Client: The target is a multicopper oxidase domain-containing protein from Bacillaceae: MRITVLSSDSGGENLQVNAKDAATSKGTSHASEDLLFETIPDVDVSYDMNLSMGMNMGEGMTWQINDRVFPDTPPIQVEKGDIVRVDIANEGRLNHPMHLHGHRFQVEAEDGGAVVKDLINVKPGESYTIYFEADNKGEWLFHCHDNNHADRGMVTIVDYKSVFSPFELNQTNQP

The starting minibinder is: MVRILRLRRAEKGNRAYYLVTVLDNGDRYLILVIAPADDPDIEDRIRRTIREAADTGGAPNFNVIRL

Here is the predicted structure of the unmutated complex.
């Protein structure tokens, strides 16, 4: 199923684009003026994101990131200002539209084209490299946008290393 | 009007993680609520917090909530 993309709305609405369609649109006429990076900066954080299915303890199918089910999925740990690279691979047999909250990411095509979005549909056997800047401090979901897959574990978070709250200043001085 | 469609609880350490599927004005959202594992009133607190957030700021802005 294909969902219409509202390409002019950069900030709010959930957009789903096929990454291959995004790569082929590089050659059509769309200017890349909305890129996050004209040249990818030095990467501060690299994260491998392997998407798969598991069968678990009579509960049926689970949907996994890096062979884990949320909340045991590894977080993407960042500091504000980090350039983050995520290598996404779908080892399963179903589509996984992966949605990142709070940020947009740049998808790099093999032929040098690029597209910026916050949701990428990763089809069975596909792999993508995406980049974003950690410019929005908080905790942000990164998950399969299929509600059943997210509910059954295909969720992680972008977790900013907060070095400060009033109570966390005393973290090393436990009473 | 916001409606909670599903609330799934998982535990890790002394924390509970609630994946909450919310319907707000025809749109579905996933929200993560992180809370103490031993709070007996936690589901009522989650429901209230989500309704208050939807009433004041609109659903697209809530994402991860710590209680």
């Amino acid at each position: 199923m294909r969902i219409t993309v509202l390409s002019s709305d950069s900030g709010g609405e959930n957009l789903q684009v096929n990454a291959k369609d995004a790569a082929t649109s590089k050659g059509t006429s769309h200017a890349s003026e909305d890129l996050l990076f004209e040249t990818i900066p030095d990467v501060d954080v690299s994260y491998d994101m392997n998407l798969s299915m598991g069968m678990n303890m009579g509960e049926g199918m689970t949907w996994q990131i890096n062979d884990r089910v949320f909340p045991d999925t590894p977080p993407i740990q960042v500091e504000k200002g980090d350039i983050v690279r995520v290598d996404i691979a779908n080892e399963g047999r179903l589509n996984h539209p992966m949605h990142l909250h709070g940020h947009r990411f740049q998808v790099e095509a093999e032929d040098g084209g690029a597209v910026v979005k916050d949701l990428i549909n990763v089809k069975p056997g596909e792999s993508y490299t995406i980049y974003f800047e950690a410019d929005n401090k908080g905790e942000w979901l990164f998950h399969c946008h299929d509600n059943n897959h997210a509910d059954r574990g295909m969720v992680t978070i972008v977790d900013y290393k907060s070095v400060f709250s009033p109570f966390e200043l005393n973290q090393t001085n436990q009473p | 009007m916001v409606r909670i469609l599903r609330l799934r609880r998982a535990e890790k350490g002394n924390r509970a993680y609630y994946l909450v599927t919310v319907l707000d004005n025809g749109d579905r959202y996933l929200i993560l609520v992180i809370a103490p594992a031993d709070d007996p009133d936690i589901e009522d607190r989650i429901r209230r917090t989500i309704r208050e957030a939807a009433d004041t700021g609109g659903a697209p802005n809530f994402n991860v909530i710590r209680l």

Consultant: Every structure and outcome here is computed, and none is measured.

Client: How does the binder mutant R8→A/L19→P fare?

Consultant: It ranks far worse than the start, with no reliable binding position. Originally, R8 on strand 1 hydrogen-bonds to the backbone of target D151, and L19 on strand 2 rests against target F70, D151 and V155. Proline probably disrupts the strand and its hydrophobic contact, though the two mutations aren't separated here.

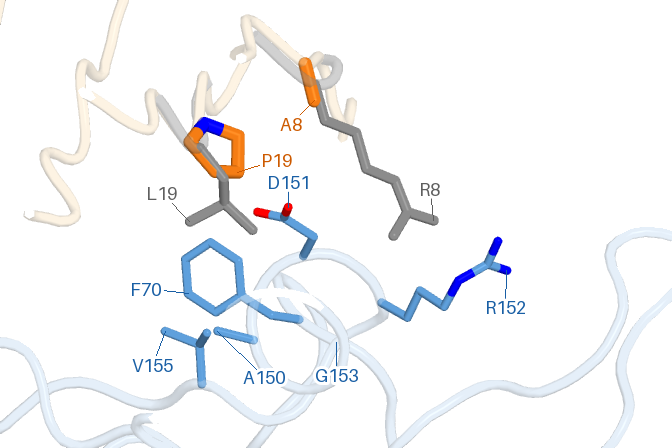
R8→A/L19→P overlaid on the earlier pose near target F70, D151 and V155, with old side chains gray, new ones orange and target residues blue. Only one of the repeated predictions is pictured each time, with dashes for its possible hydrogen bonds; the text goes by what most predictions agree on, which may be fewer bonds.

Client: What about N63→D?

Consultant: Predicted binding is weaker. N63, in a binder loop, lies against target H101, W140 and L141 and hydrogen-bonds to the backbones of E139 and L141. Aspartate keeps no stable contact, and the binder moves, plausibly because this side chain cannot donate hydrogen bonds as asparagine does.

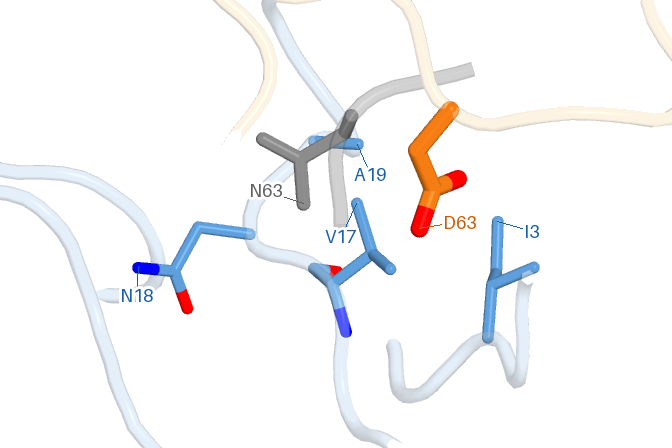
N63→D, with the old binder overlaid on the new pose near target I3, V17 and N18.

Client: And L30→Q?

Consultant: It underperforms in silico. L30 on strand 3 nestles against target L141 and H143, whereas the mutant cannot be placed with confidence. That patch seems to prefer a nonpolar partner.

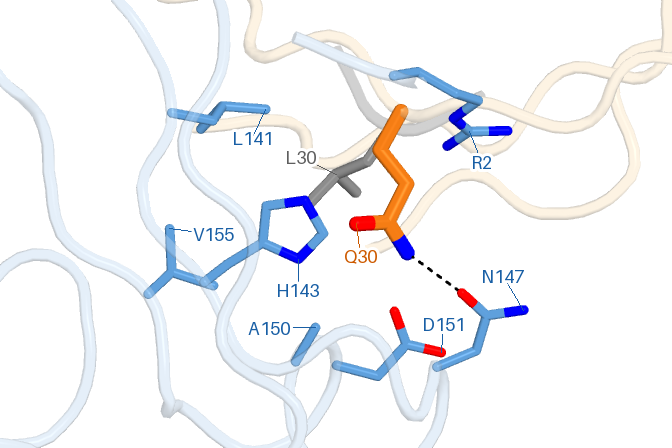
L30→Q near target L141, H143 and N147.

Client: What does R8→A/F62→W do?

Consultant: It ranks better and becomes the current lead. Binder position 8 trades target D151 for V5, while loop position 62, previously unengaged, gains a backbone hydrogen bond to target H101. The binder shifts, and its R3 and L5 reach target D9 through a salt bridge and a backbone hydrogen bond, respectively. Neither mutation can take the credit alone.

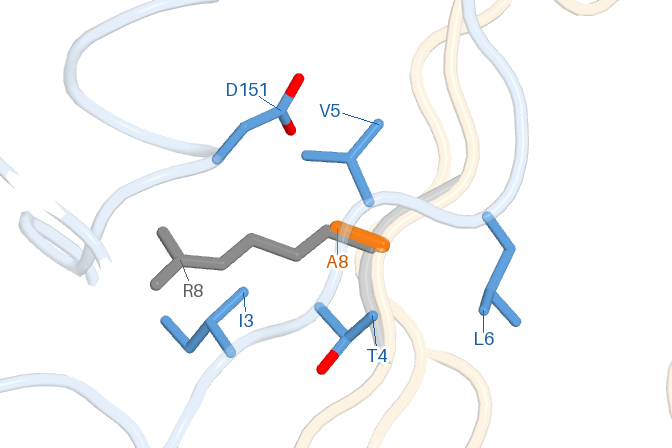
R8→A, with the old binder overlaid on the new pose near target V5 and D151.

Client: How about R6→M on that background?

Consultant: That is predicted to be harmful. R6 on strand 1 forms a salt bridge with target D151, hydrogen-bonds to N148 and touches V5 and S8. Methionine holds none of these, and the binder's links to target D9 disappear too. Arginine's polar contacts apparently outweigh its closeness to the positive target R152.

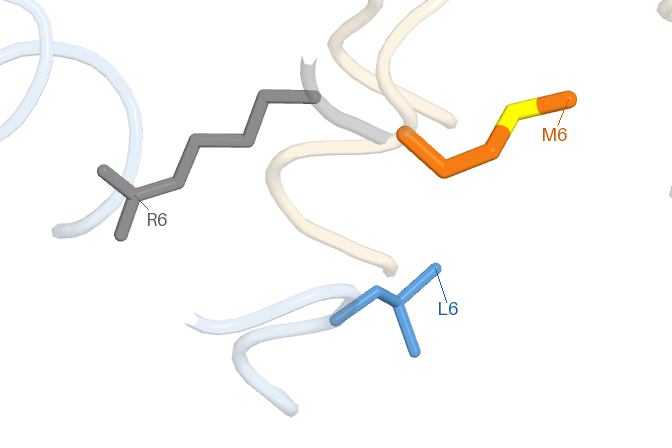
R6→M, with the old binder overlaid on the new pose near target L6.

Client: And R9→L?

Consultant: It ranks about the same, so R9 stays. Either residue on strand 1 touches target L6 and pairs with the backbone of T4. That bond uses the binder's main chain, which may explain the tolerance.

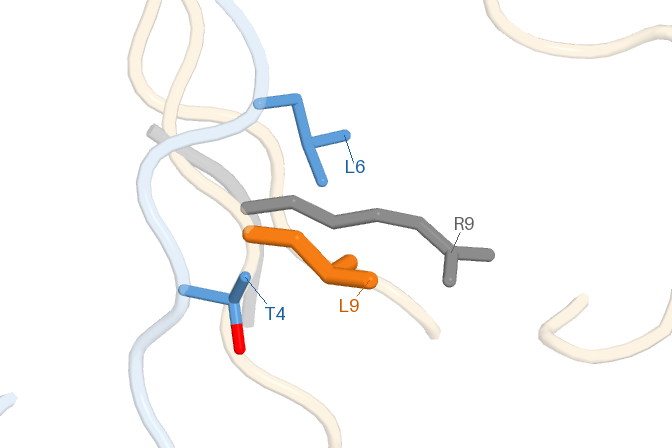
R9→L beside target T4 and L6.

Client: What happens with L7→M?

Consultant: This mutant is predicted to bind more tightly and becomes the current lead. Position 7 on strand 1 keeps its backbone bonds to target L6 and S7 but loses its packing against L6. Binder R6 gains packing against target N147 and loses it against V5 and D151. These contacts don't readily explain the gain.

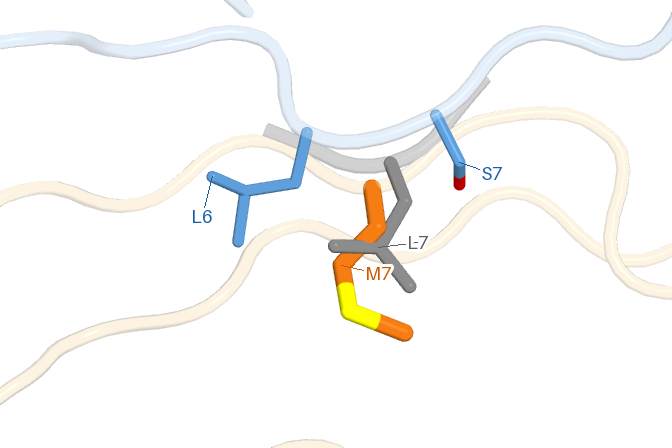
L7→M beside target L6 and S7.

Client: What about N61→A?

Consultant: It is predicted to be harmless, but isn't kept. This binder loop residue has no lasting target contact as asparagine and only grazes target P175 as alanine, so little seems to depend on it, although the pose moves.

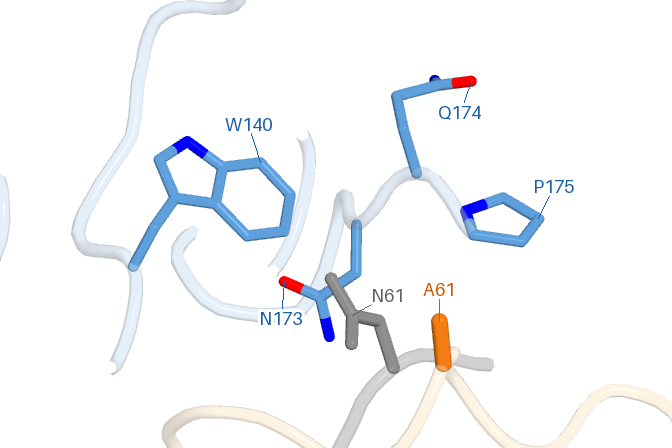
N61→A near target W140 and P175.

Client: And L19→Q?

Consultant: Predicted binding is far weaker. In the current lead, L19 sits against target F70 and V155. Glutamine instead hydrogen-bonds to the backbone of target A150, and the binder shifts. The new bond appears a poor substitute for hydrophobic packing, consistent with the earlier proline mutant.

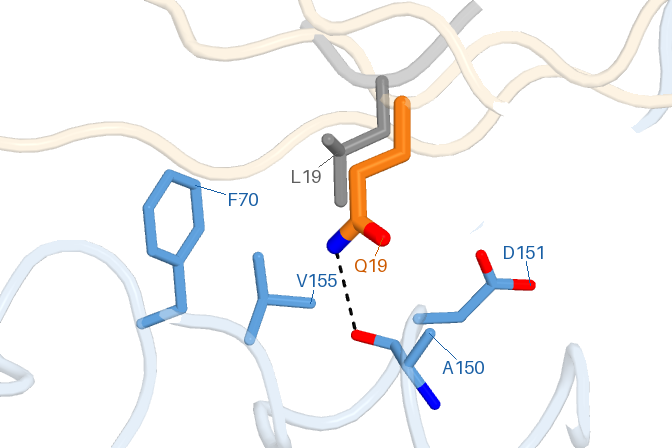
L19→Q among target F70, A150 and V155.

Client: How does R47→Y do?

Consultant: It ranks worse. Neither residue at this site on the binder's helix has a stable target contact, so direct contacts don't explain the loss or the accompanying change in pose.

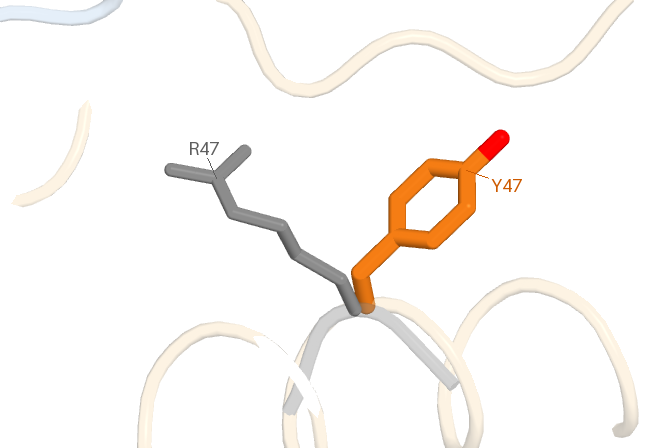
R47→Y, with the old binder overlaid on the new pose and no target residue near enough to draw.

Client: What about L30→R/E43→D?

Consultant: The pair is predicted to be very harmful. Binder R30 hydrogen-bonds to target H143 and N147 but gives up leucine's contact with L141. On the binder's helix, position 43 loses a faint touch with target L6, and binder N63 loses its bond to target E139. As with glutamine, polarity at position 30 is a likely culprit, though E43→D may contribute.

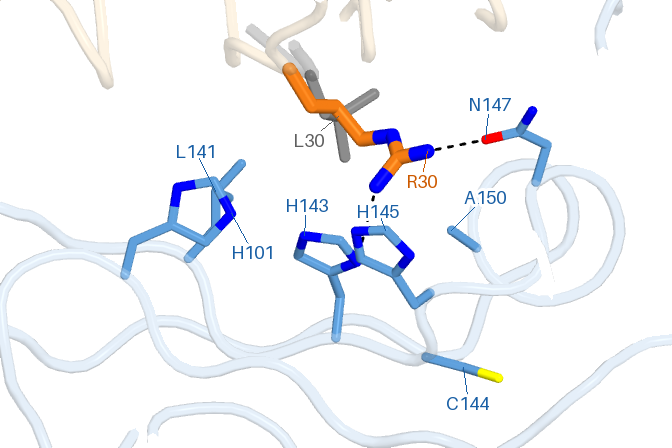
L30→R near target L141, H143 and N147.

Client: And V64→I?

Consultant: It outperforms the current lead in silico and replaces it. Both side chains on strand 4 lie against target E139 and L141, but the pose adjusts and binder L19 now also meets target D151. Isoleucine's extra carbon may fill the space better while preserving the branched shape that suits a strand.

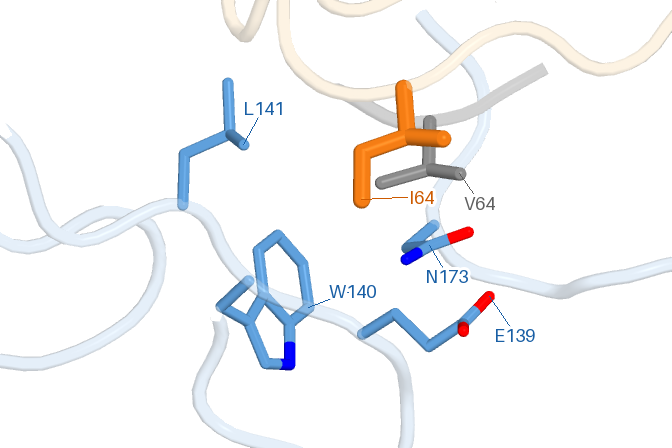
V64→I beside target E139, W140 and L141.

Client: What does A8→R/R28→N do?

Consultant: Predicted binding is essentially unchanged, and the current lead stays. Binder A8 touches target V5 and D151, while arginine regains its bond to the D151 backbone but approaches the positive R152. On strand 3, R28 hydrogen-bonds to target H145 and leans on N147, both of which asparagine only brushes. The mutations could be individually neutral or could offset each other.

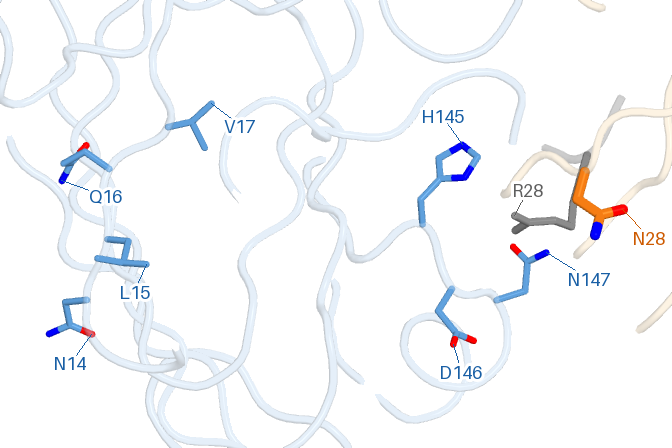
R28→N near target L15, H145 and N147.

Client: How about M7→L?

Consultant: The reversal ranks about level, so M7 is retained. Both residues now touch target L6 and bond to its backbone, and leucine adds a backbone bond to target S7. Methionine's earlier advantage therefore seems to depend on context.

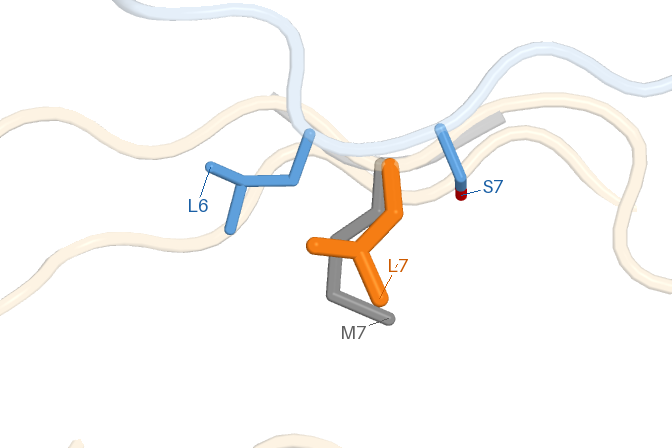
M7→L beside target L6 and S7.

Client: And Y17→F/R28→N?

Consultant: This pair is predicted to be harmless and isn't carried forward. On strand 2, phenylalanine covers target F70 and P71 just as tyrosine does, suggesting the hydroxyl is dispensable. Binder N28 again loses the hydrogen bonds to target H145, with no evident net cost.

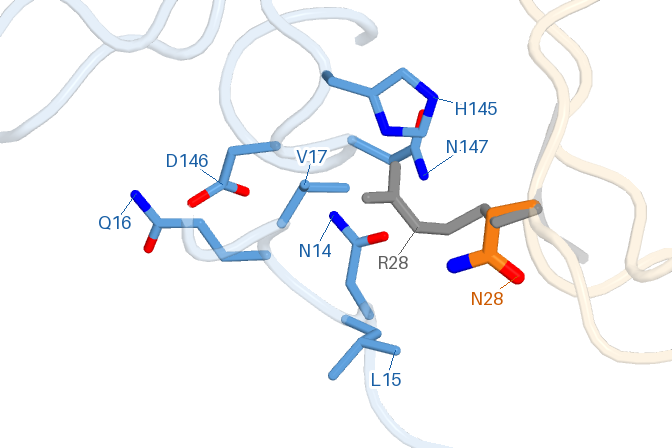
R28→N near target L15, H145 and N147.

Client: Which design comes out best overall?

Consultant: The one carrying L7→M/R8→A/F62→W/V64→I, which ranks far better than the start and has a confidently predicted interface: MVRILRMARAEKGNRAYYLVTVLDNGDRYLILVIAPADDPDIEDRIRRTIREAADTGGAPNWNIIRL

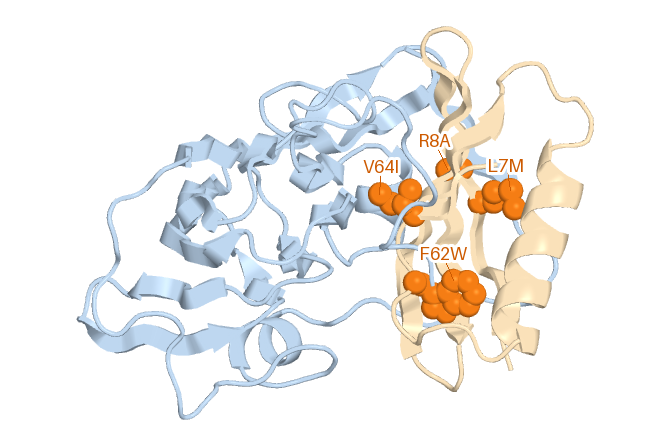
The whole final complex, with the target pale blue, the binder pale orange and side chains that differ from the start as orange spheres.

Client: So what does this target want from a binder?

Consultant: The predictions favor a sheet with a hydrophobic face: binder L19 against target F70 and V155, binder L30 against target L141 and H143, and binder I64 against target E139 and L141. Binder L32 also touches this patch, but is untested.

Around that face, they favor arginine at binder position 6, for salt bridges with target E13 and D151, and asparagine at 63, for hydrogen bonds to the target backbone at E139 and L141. Binder positions 7 and 9 pair through their backbones with target L6 and T4 and accept some side-chain variety, while either tyrosine or phenylalanine serves at 17. Binder A8 and W62 are predicted to help as a pair, with their separate roles unresolved, and positions 28 and 61 look tolerant.

The predictions argue against polar or charged residues at binder positions 19 and 30, proline in strand 2, and removing the hydrogen-bond donors at 6 and 63. They also favor keeping binder R47, even though it has no stable contact with the target.